An arginine, set on a strand between a leucine and an aspartate, is the most distinctive residue of this site on a DUF2203 family protein from a Chloroflexota bacterium. Helices and loops surround it with mixed greasy and polar side chains. The binder is a nanobody, with each chain numbered sequentially. Every structure and binding outcome here is computed, not measured.

Target: MDAANETLPEAREILTVLAEHRLELIRLRDRLLELQNGDDAGGGGEALGRRDVAVADEKRLRLRMQGIIDQMQASVARLEELSITLRDIQTGLIDFPALVAGRQICLCWRLGEDQIEWWHELSEGFGGRRRLSELE

Starting nanobody: QVKLEESGGGLVQAGRSLRLSCAASEHLNLSYKMGWFRQAPGKERESVAVIYGNGSSTSYADSVKGRFTISRDNAKKTLYLQMNSLKPEDTAVYYCAALFLVTLDEPSWGQGTQVTVSS

Computed backbone of the complex, before any changes:
């Protein structure tokens, strides 16, 4: 319990960055789709040289997206080094393994919550979580 | 583009074992959530097993707990489902799925492999 709560400051930082990266990836994906499907349809104002510029812009977007993905992979790996399982990037949902009174459980925490107050069975997920007070 | 391909399905007698494999074309280590799903004729697709991260956490449907084991091998770019003590009720098309960072909230699916358990 106390050891898991001690990792929360770093976990909050990592999960916040992951959420920001996810939003940026969505924005870049949407822009990439616009370049591929809408803006490249050959509107009347485009010059022939604009095809070369559009290809270069698409490549730049893909490289930027890959850089963000690499950073997100490092963030997930750091969570795993802290014995934290990432369950959902969008909501910042994580689990901690725990042993309470000889019973193996998962501590459940979501970005925006204060201290760890929830748990669930190893075989369950967020939908089965219960308050820690039920163990005491 | 990441492609998923299931293999290892077939006809097997009840009580026996079968191991499904799901090969990724590339970048399996880019997924943070993977799973096996199944769909029996006339039924909705249901989750069978889910694995998170590098294998540190798993979740199973109640109907398969203690009989099925999900695992992954990132070096071989493969997700596995070990199915022991098979029952006729396990008969279904089995699909692997992965939620990759590049697809965000849209999982990548395989085409499915048939598992038929005879009594």
């Amino acid at each position: 319990m106390d050891a898991a709560n001690e990792t929360l400051p770093e976990a909050r930082e990592i999960l916040t960055v992951l959420a920001e990266h996810r939003l940026e990836l969505i924005r870049l994906r949407d822009r990439l789709l616009e370049l591929q499907n809408g803006d490249d349809a050959g509107g009347g104002g485009e010059a022939l040289g604009r095809r070369d510029v559009a290809v270069a812009d698409e490549k730049r977007l893909r490289l930027r997206m890959q850089g963000i993905i690499d950073q997100m992979q490092a963030s997930v790996a750091r969570l795993e080094e802290l014995s934290i399982t990432l369950r959902d990037i969008q909501t910042g949902l994580i689990d901690f393994p725990a042993l309470v009174a000889g019973r193996q459980i998962c501590l459940c925490w979501r970005l925006g919550e204060d201290q760890i107050e929830w748990w669930h069975e190893l075989s369950e997920g967020f939908g089965g979580r219960r308050r820690l007070s039920e163990l005491e | 583009q990441v492609k998923l391909e299931e293999s290892g399905g077939g006809l097997v007698q009840a009580g026996r074992s079968l191991r499904l494999s799901c090969a990724a074309s590339e970048h399996l280590n880019l997924s943070y959530k993977m799973g096996w799903f199944r769909q029996a004729p006339g039924k909705e697709r249901e989750s069978v097993a889910v694995i998170y991260g590098n294998g540190s956490s798993t979740s199973y449907a109640d109907s398969v707990k203690g009989r099925f084991t999900i695992s992954r091998d990132n070096a071989k770019k493969t997700l596995y489902l070990q199915m022991n003590s098979l029952k006729p009720e396990d008969t279904a098309v089995y699909y692997c799925a992965a939620l990759f960072l590049v697809t965000l909230d849209e999982p990548s699916w395989g085409q499915g492999t048939q598992v038929t358990v005879s009594s």

## Round 1: Y52R

The binder's Y52, in CDR2, becomes arginine. Its original contacts are unknown, since the starting design cannot be placed reliably on the target. The variant ranks lower. Its placement is also uncertain, so no contact explains the drop.

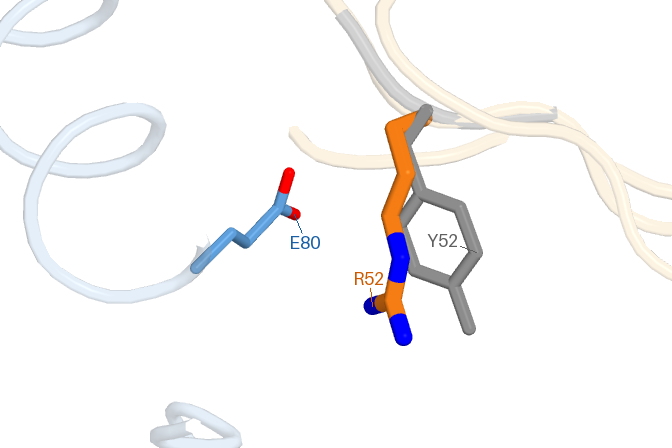
Y52R near target E80, with the old binder laid onto the new pose, the old side chain gray, the new one orange and target residues blue. Each close-up shows one of several predicted models, with close polar atoms joined by dashes; the text goes by what most predictions agree on, which may be fewer bonds.

## Round 2: Y52D

Y52D tries the opposite charge in place of the same unplaced tyrosine. This is a poorer predicted binder, again without a dependable pose. With both charges losing, the aromatic ring may matter, and the tyrosine stays.

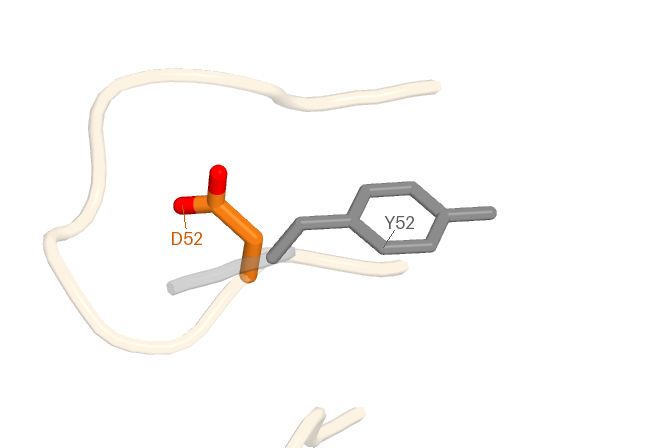
Y52D, with the old binder laid onto the new pose and no target residue close enough to draw.

## Round 3: K33W

In CDR1, tryptophan replaces K33, whose partners are likewise unknown. The change is predicted to impair binding. The complex remains too uncertain to separate added bulk from lost charge.

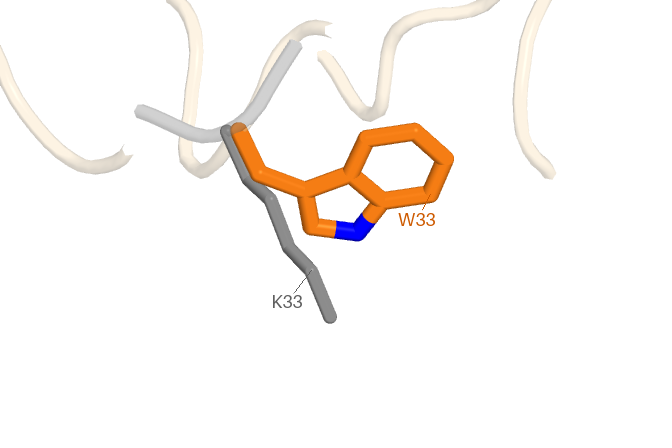
K33W, with the old binder laid onto the new pose and no target residue within drawing range.

## Round 4: G53K

G53K puts a long, positive side chain on a CDR2 glycine with no assignable contacts. By the model, the variant is less likely to bind. Docking is still unresolved and offers no explanation.

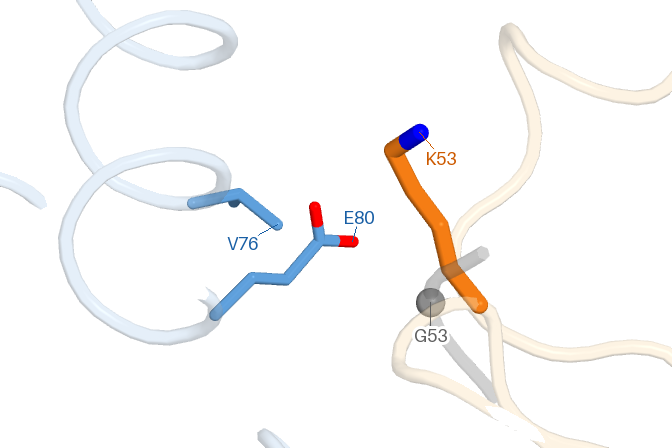
G53K with target V76 and E80.

## Round 5: L30P

Proline replaces L30 in CDR1, another residue without known partners. The design is predicted to bind better and becomes the best design so far. There is now a credible pose, with P30 resting against the target's helical E80. Proline restricts the backbone, so it may hold CDR1 in a shape that suits this helix.

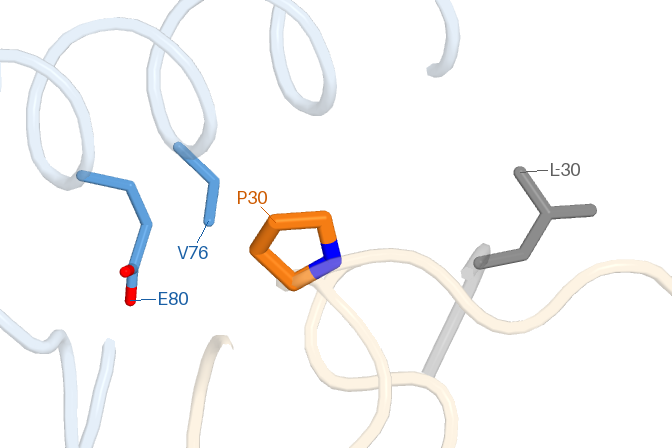
L30P beside target V76 and E80, with the old binder laid onto the new pose.

## Round 6: F100D

F100, in CDR3, lies against the target's I69 and Q73, and here becomes aspartate. The variant ranks lower, and the pose turns unreliable. At this stage the interface probably depends on the ring's contact with that helix.

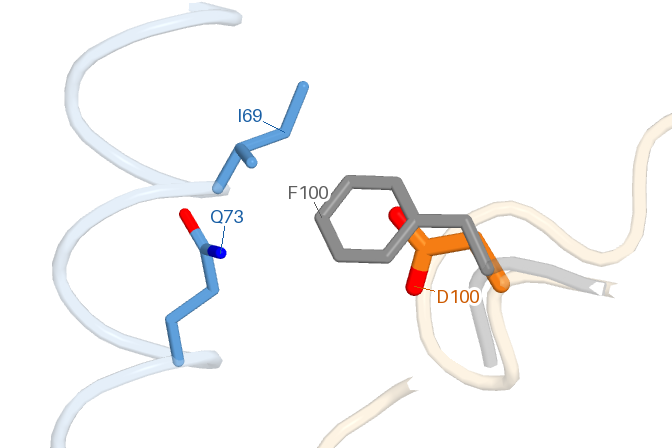
F100D with target I69 and Q73, the variant laid onto the earlier design's pose.

## Round 7: S59R

The binder's S59, in CDR2, only grazes the target's R87, L122 and S123. Changing it to arginine gives a poorer predicted binder that cannot be placed with confidence. Repulsion from R87 is a plausible cause.

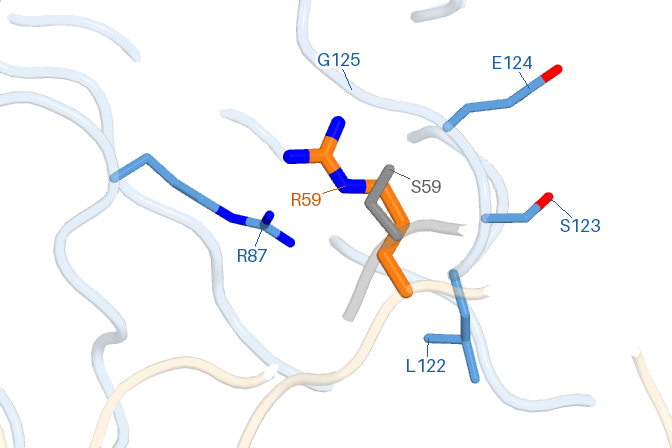
S59R with target R87, L122, S123, E124 and G125.

## Round 8: S59Y/L101Q

S59Y revisits that lightly engaged serine, while L101Q changes a CDR3 leucine that brushes the target's L86, R87 and I89. Together they are predicted to improve binding, and both are carried forward.

Y59 makes only glancing contact with R87 and S123, but Q101 settles against I89 and hydrogen-bonds to its backbone. Elsewhere, the binder's K33 forms a salt bridge with D88, V102 meets Q73 and L104 meets L25, while F100 leaves I69. An amide can satisfy exposed backbone groups as leucine cannot, which makes Q101 an attractive explanation, though neither change is tested alone.

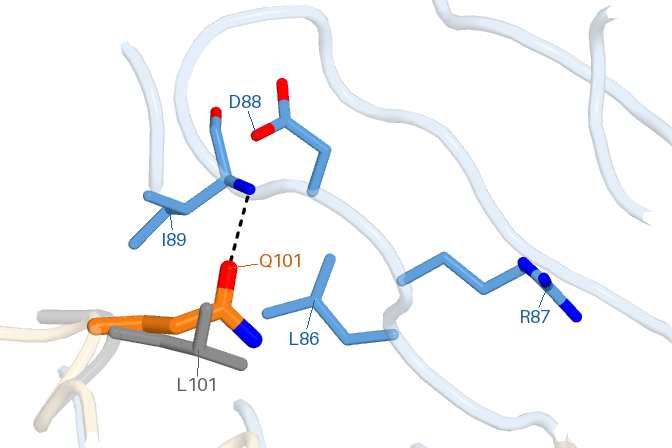
L101Q with target L86, R87, D88 and I89.

## Round 9: F100D

F100D returns in the new background, where the phenylalanine touches only the target's Q73. This time the variant ranks higher and is kept. D100 hydrogen-bonds to Q73, the binder's S31 meets V76, and Q101 adds contact with L86 and a hydrogen bond to its backbone. The K33 salt bridge to D88 disappears.

The same change thus has opposite outcomes. Presumably, once the ring has left I69 and other CDR3 residues share the load, a polar partner for Q73 is worth more than the ring.

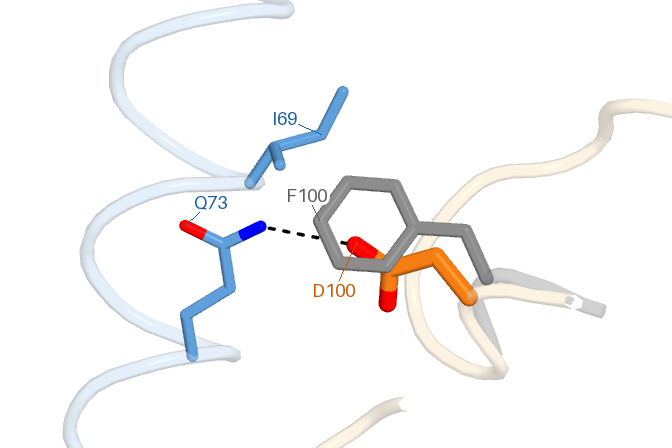
F100D with target I69 and Q73.

## Round 10: K33Y

The binder's K33, now just skimming the target's R87, becomes tyrosine. The design is predicted to bind far worse. Y33 finds no lasting partner, and the hydrogen bond from the binder's T58 backbone to R87 is lost. Tryptophan also lost here, so a large ring may disturb the neighboring CDR2, although the contacts do not fully explain so large a drop.

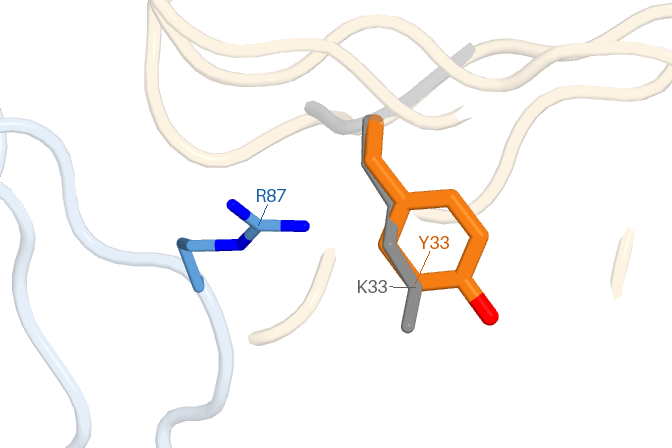
K33Y beside target R87.

## Round 11: P30L/Q101L

P30L/Q101L restores both starting leucines. P30 has been touching the target's E80, and Q101 lying against L86 and I89, hydrogen-bonded to their backbones. The result ranks far lower.

L30 reaches A77 as well as E80, while L101 keeps contact with L86 but cannot make the hydrogen bonds. The binder's K65 trades a salt bridge with E124 for a hydrogen bond and contact with S123. Lost loop rigidity and lost backbone bonding could both contribute, and this round cannot separate them.

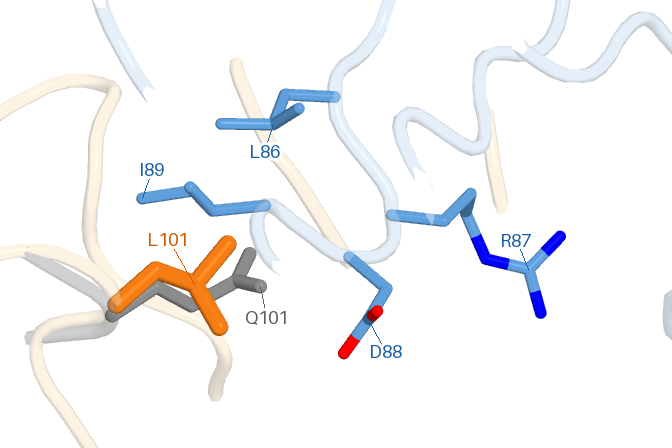
Q101L with target L86, R87, D88 and I89.

## Round 12: S56G/L99K

S56G removes a CDR2 hydroxyl that hydrogen-bonds to the target's T85, and L99K changes a CDR3 leucine with no persistent target contact. The pair makes a better predicted binder and becomes the best design so far.

G56 only brushes T85 and C106, and K99 remains uninvolved. The neighboring S57, however, now nestles against the target's R87 and D95, while Q101 lets go of I89. Glycine may let CDR2 settle closer to the strands, or lysine may suit a position away from the target. Neither can be credited individually.

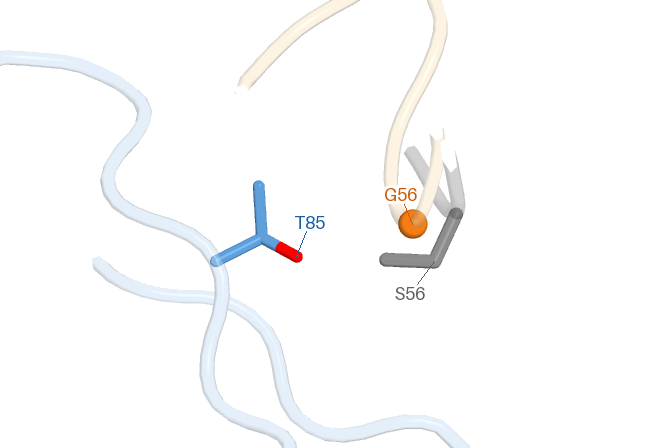
S56G beside target T85.

## Round 13: Q101E

The binder's Q101 touches the target's L86 and hydrogen-bonds to its backbone. With glutamate there, the design is less likely to bind, by the model. E101 loses those interactions and puts negative charge near the target's D88. The shape is almost unchanged, so repulsion and the loss of the amide donor are the likely causes.

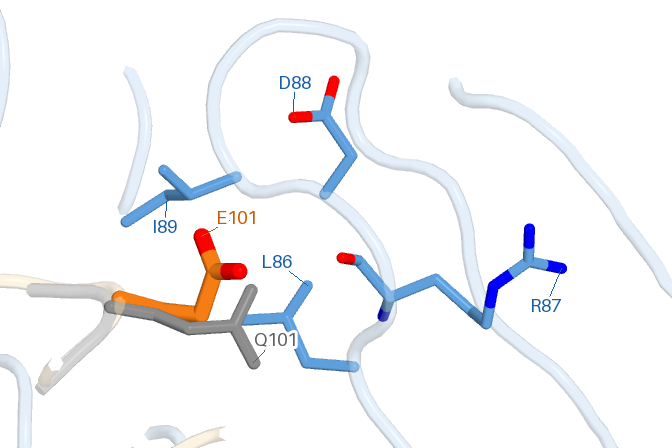
Q101E with target L86, R87, D88 and I89.

## Round 14: S57F/L104Q

S57F enlarges a CDR2 serine that sits against the target's T85, R87 and D95 and hydrogen-bonds to D95. L104Q puts an amide in place of a CDR3 leucine that contacts L25, I26 and R29. The combination is a far poorer predicted binder.

The pose shifts. F57 spreads over T85, D95, F96, P97 and C106, the binder's Y52 meets T85, and Y59 touches C106 and hydrogen-bonds to D95. Meanwhile Q104 makes no stable contact, and the binder's P30 and N54 both lose E80. The new strand contacts apparently cannot pay for those lost on the helices, though either change could be responsible.

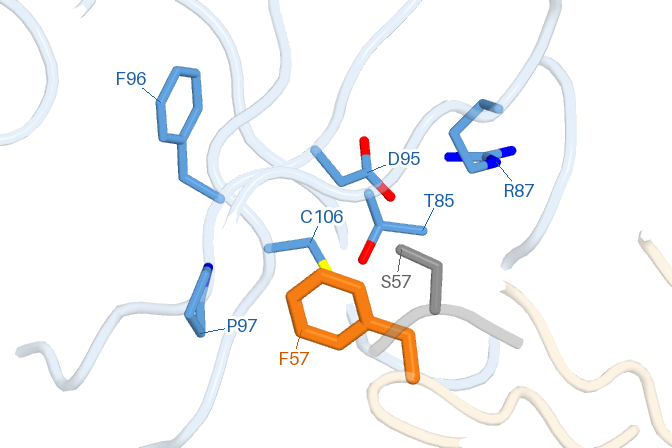
S57F with target T85, R87, D95, F96, P97 and C106.

## Round 15: G56R/Q101K

G56R adds a long side chain where the binder's glycine grazes T85 and C106, and Q101K replaces the amide bonded to the target's L86 backbone. The variant is predicted to bind worse.

R56 hydrogen-bonds to the E80 backbone, but the binder's N54 loses its own backbone bond to E80, and S57 exchanges its snug fit against R87 for a hydrogen bond. K101 still touches L86 without bonding to it. A positive charge near D88 seems insufficient compensation, although R56 may be the costlier change.

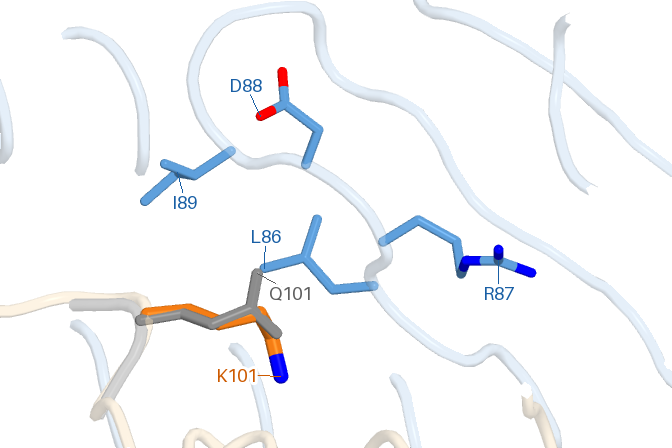
Q101K with target L86, R87, D88 and I89.

## The resulting design

The best design overall comes from round 12 and carries L30P/S56G/S59Y/L99K/F100D/L101Q. It ranks far higher than the start, and its interface is modelled with confidence.

Final nanobody: QVKLEESGGGLVQAGRSLRLSCAASEHLNPSYKMGWFRQAPGKERESVAVIYGNGGSTYYADSVKGRFTISRDNAKKTLYLQMNSLKPEDTAVYYCAAKDQVTLDEPSWGQGTQVTVSS

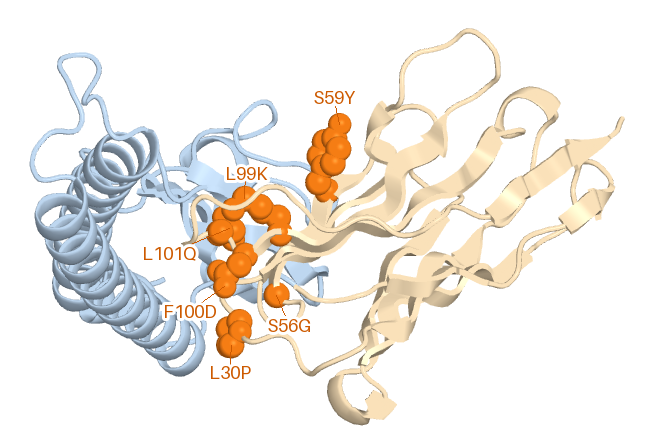
The whole final complex, with the target pale blue, the binder pale orange and side chains that differ from the start as orange spheres.

## What this target wants

The predictions favor a binder that holds the helices and strands together. On the helices, the binder's P30 and N54 engage E80, the latter through hydrogen bonds, and S31 meets V76. D100 supplies a polar partner for Q73, but is favored only with the surrounding contacts established. The next stretch of CDR3 suits side chains with nonpolar surface: V102 against M72, Q73 and I89, T103 against I69, and L104 against L25, I26 and R29.

On the strands, the target's R87 is flanked by the binder's aromatic Y52 and small S57, and hydrogen-bonds to the T58 backbone. S57 also bonds to D95, and a neutral amide at binder position 101 suits the L86 backbone. T58 and framework Y60 extend the backbone bonding to the target's L122 and S123.

The predictions argue against charge at binder position 52, large rings at 33, lysine at 53, arginine at 59 and glutamate at 101. More tentatively, since these changes came in pairs, they disfavor bulk at 56 or 57, leucine or lysine at 101, and giving up P30 or L104.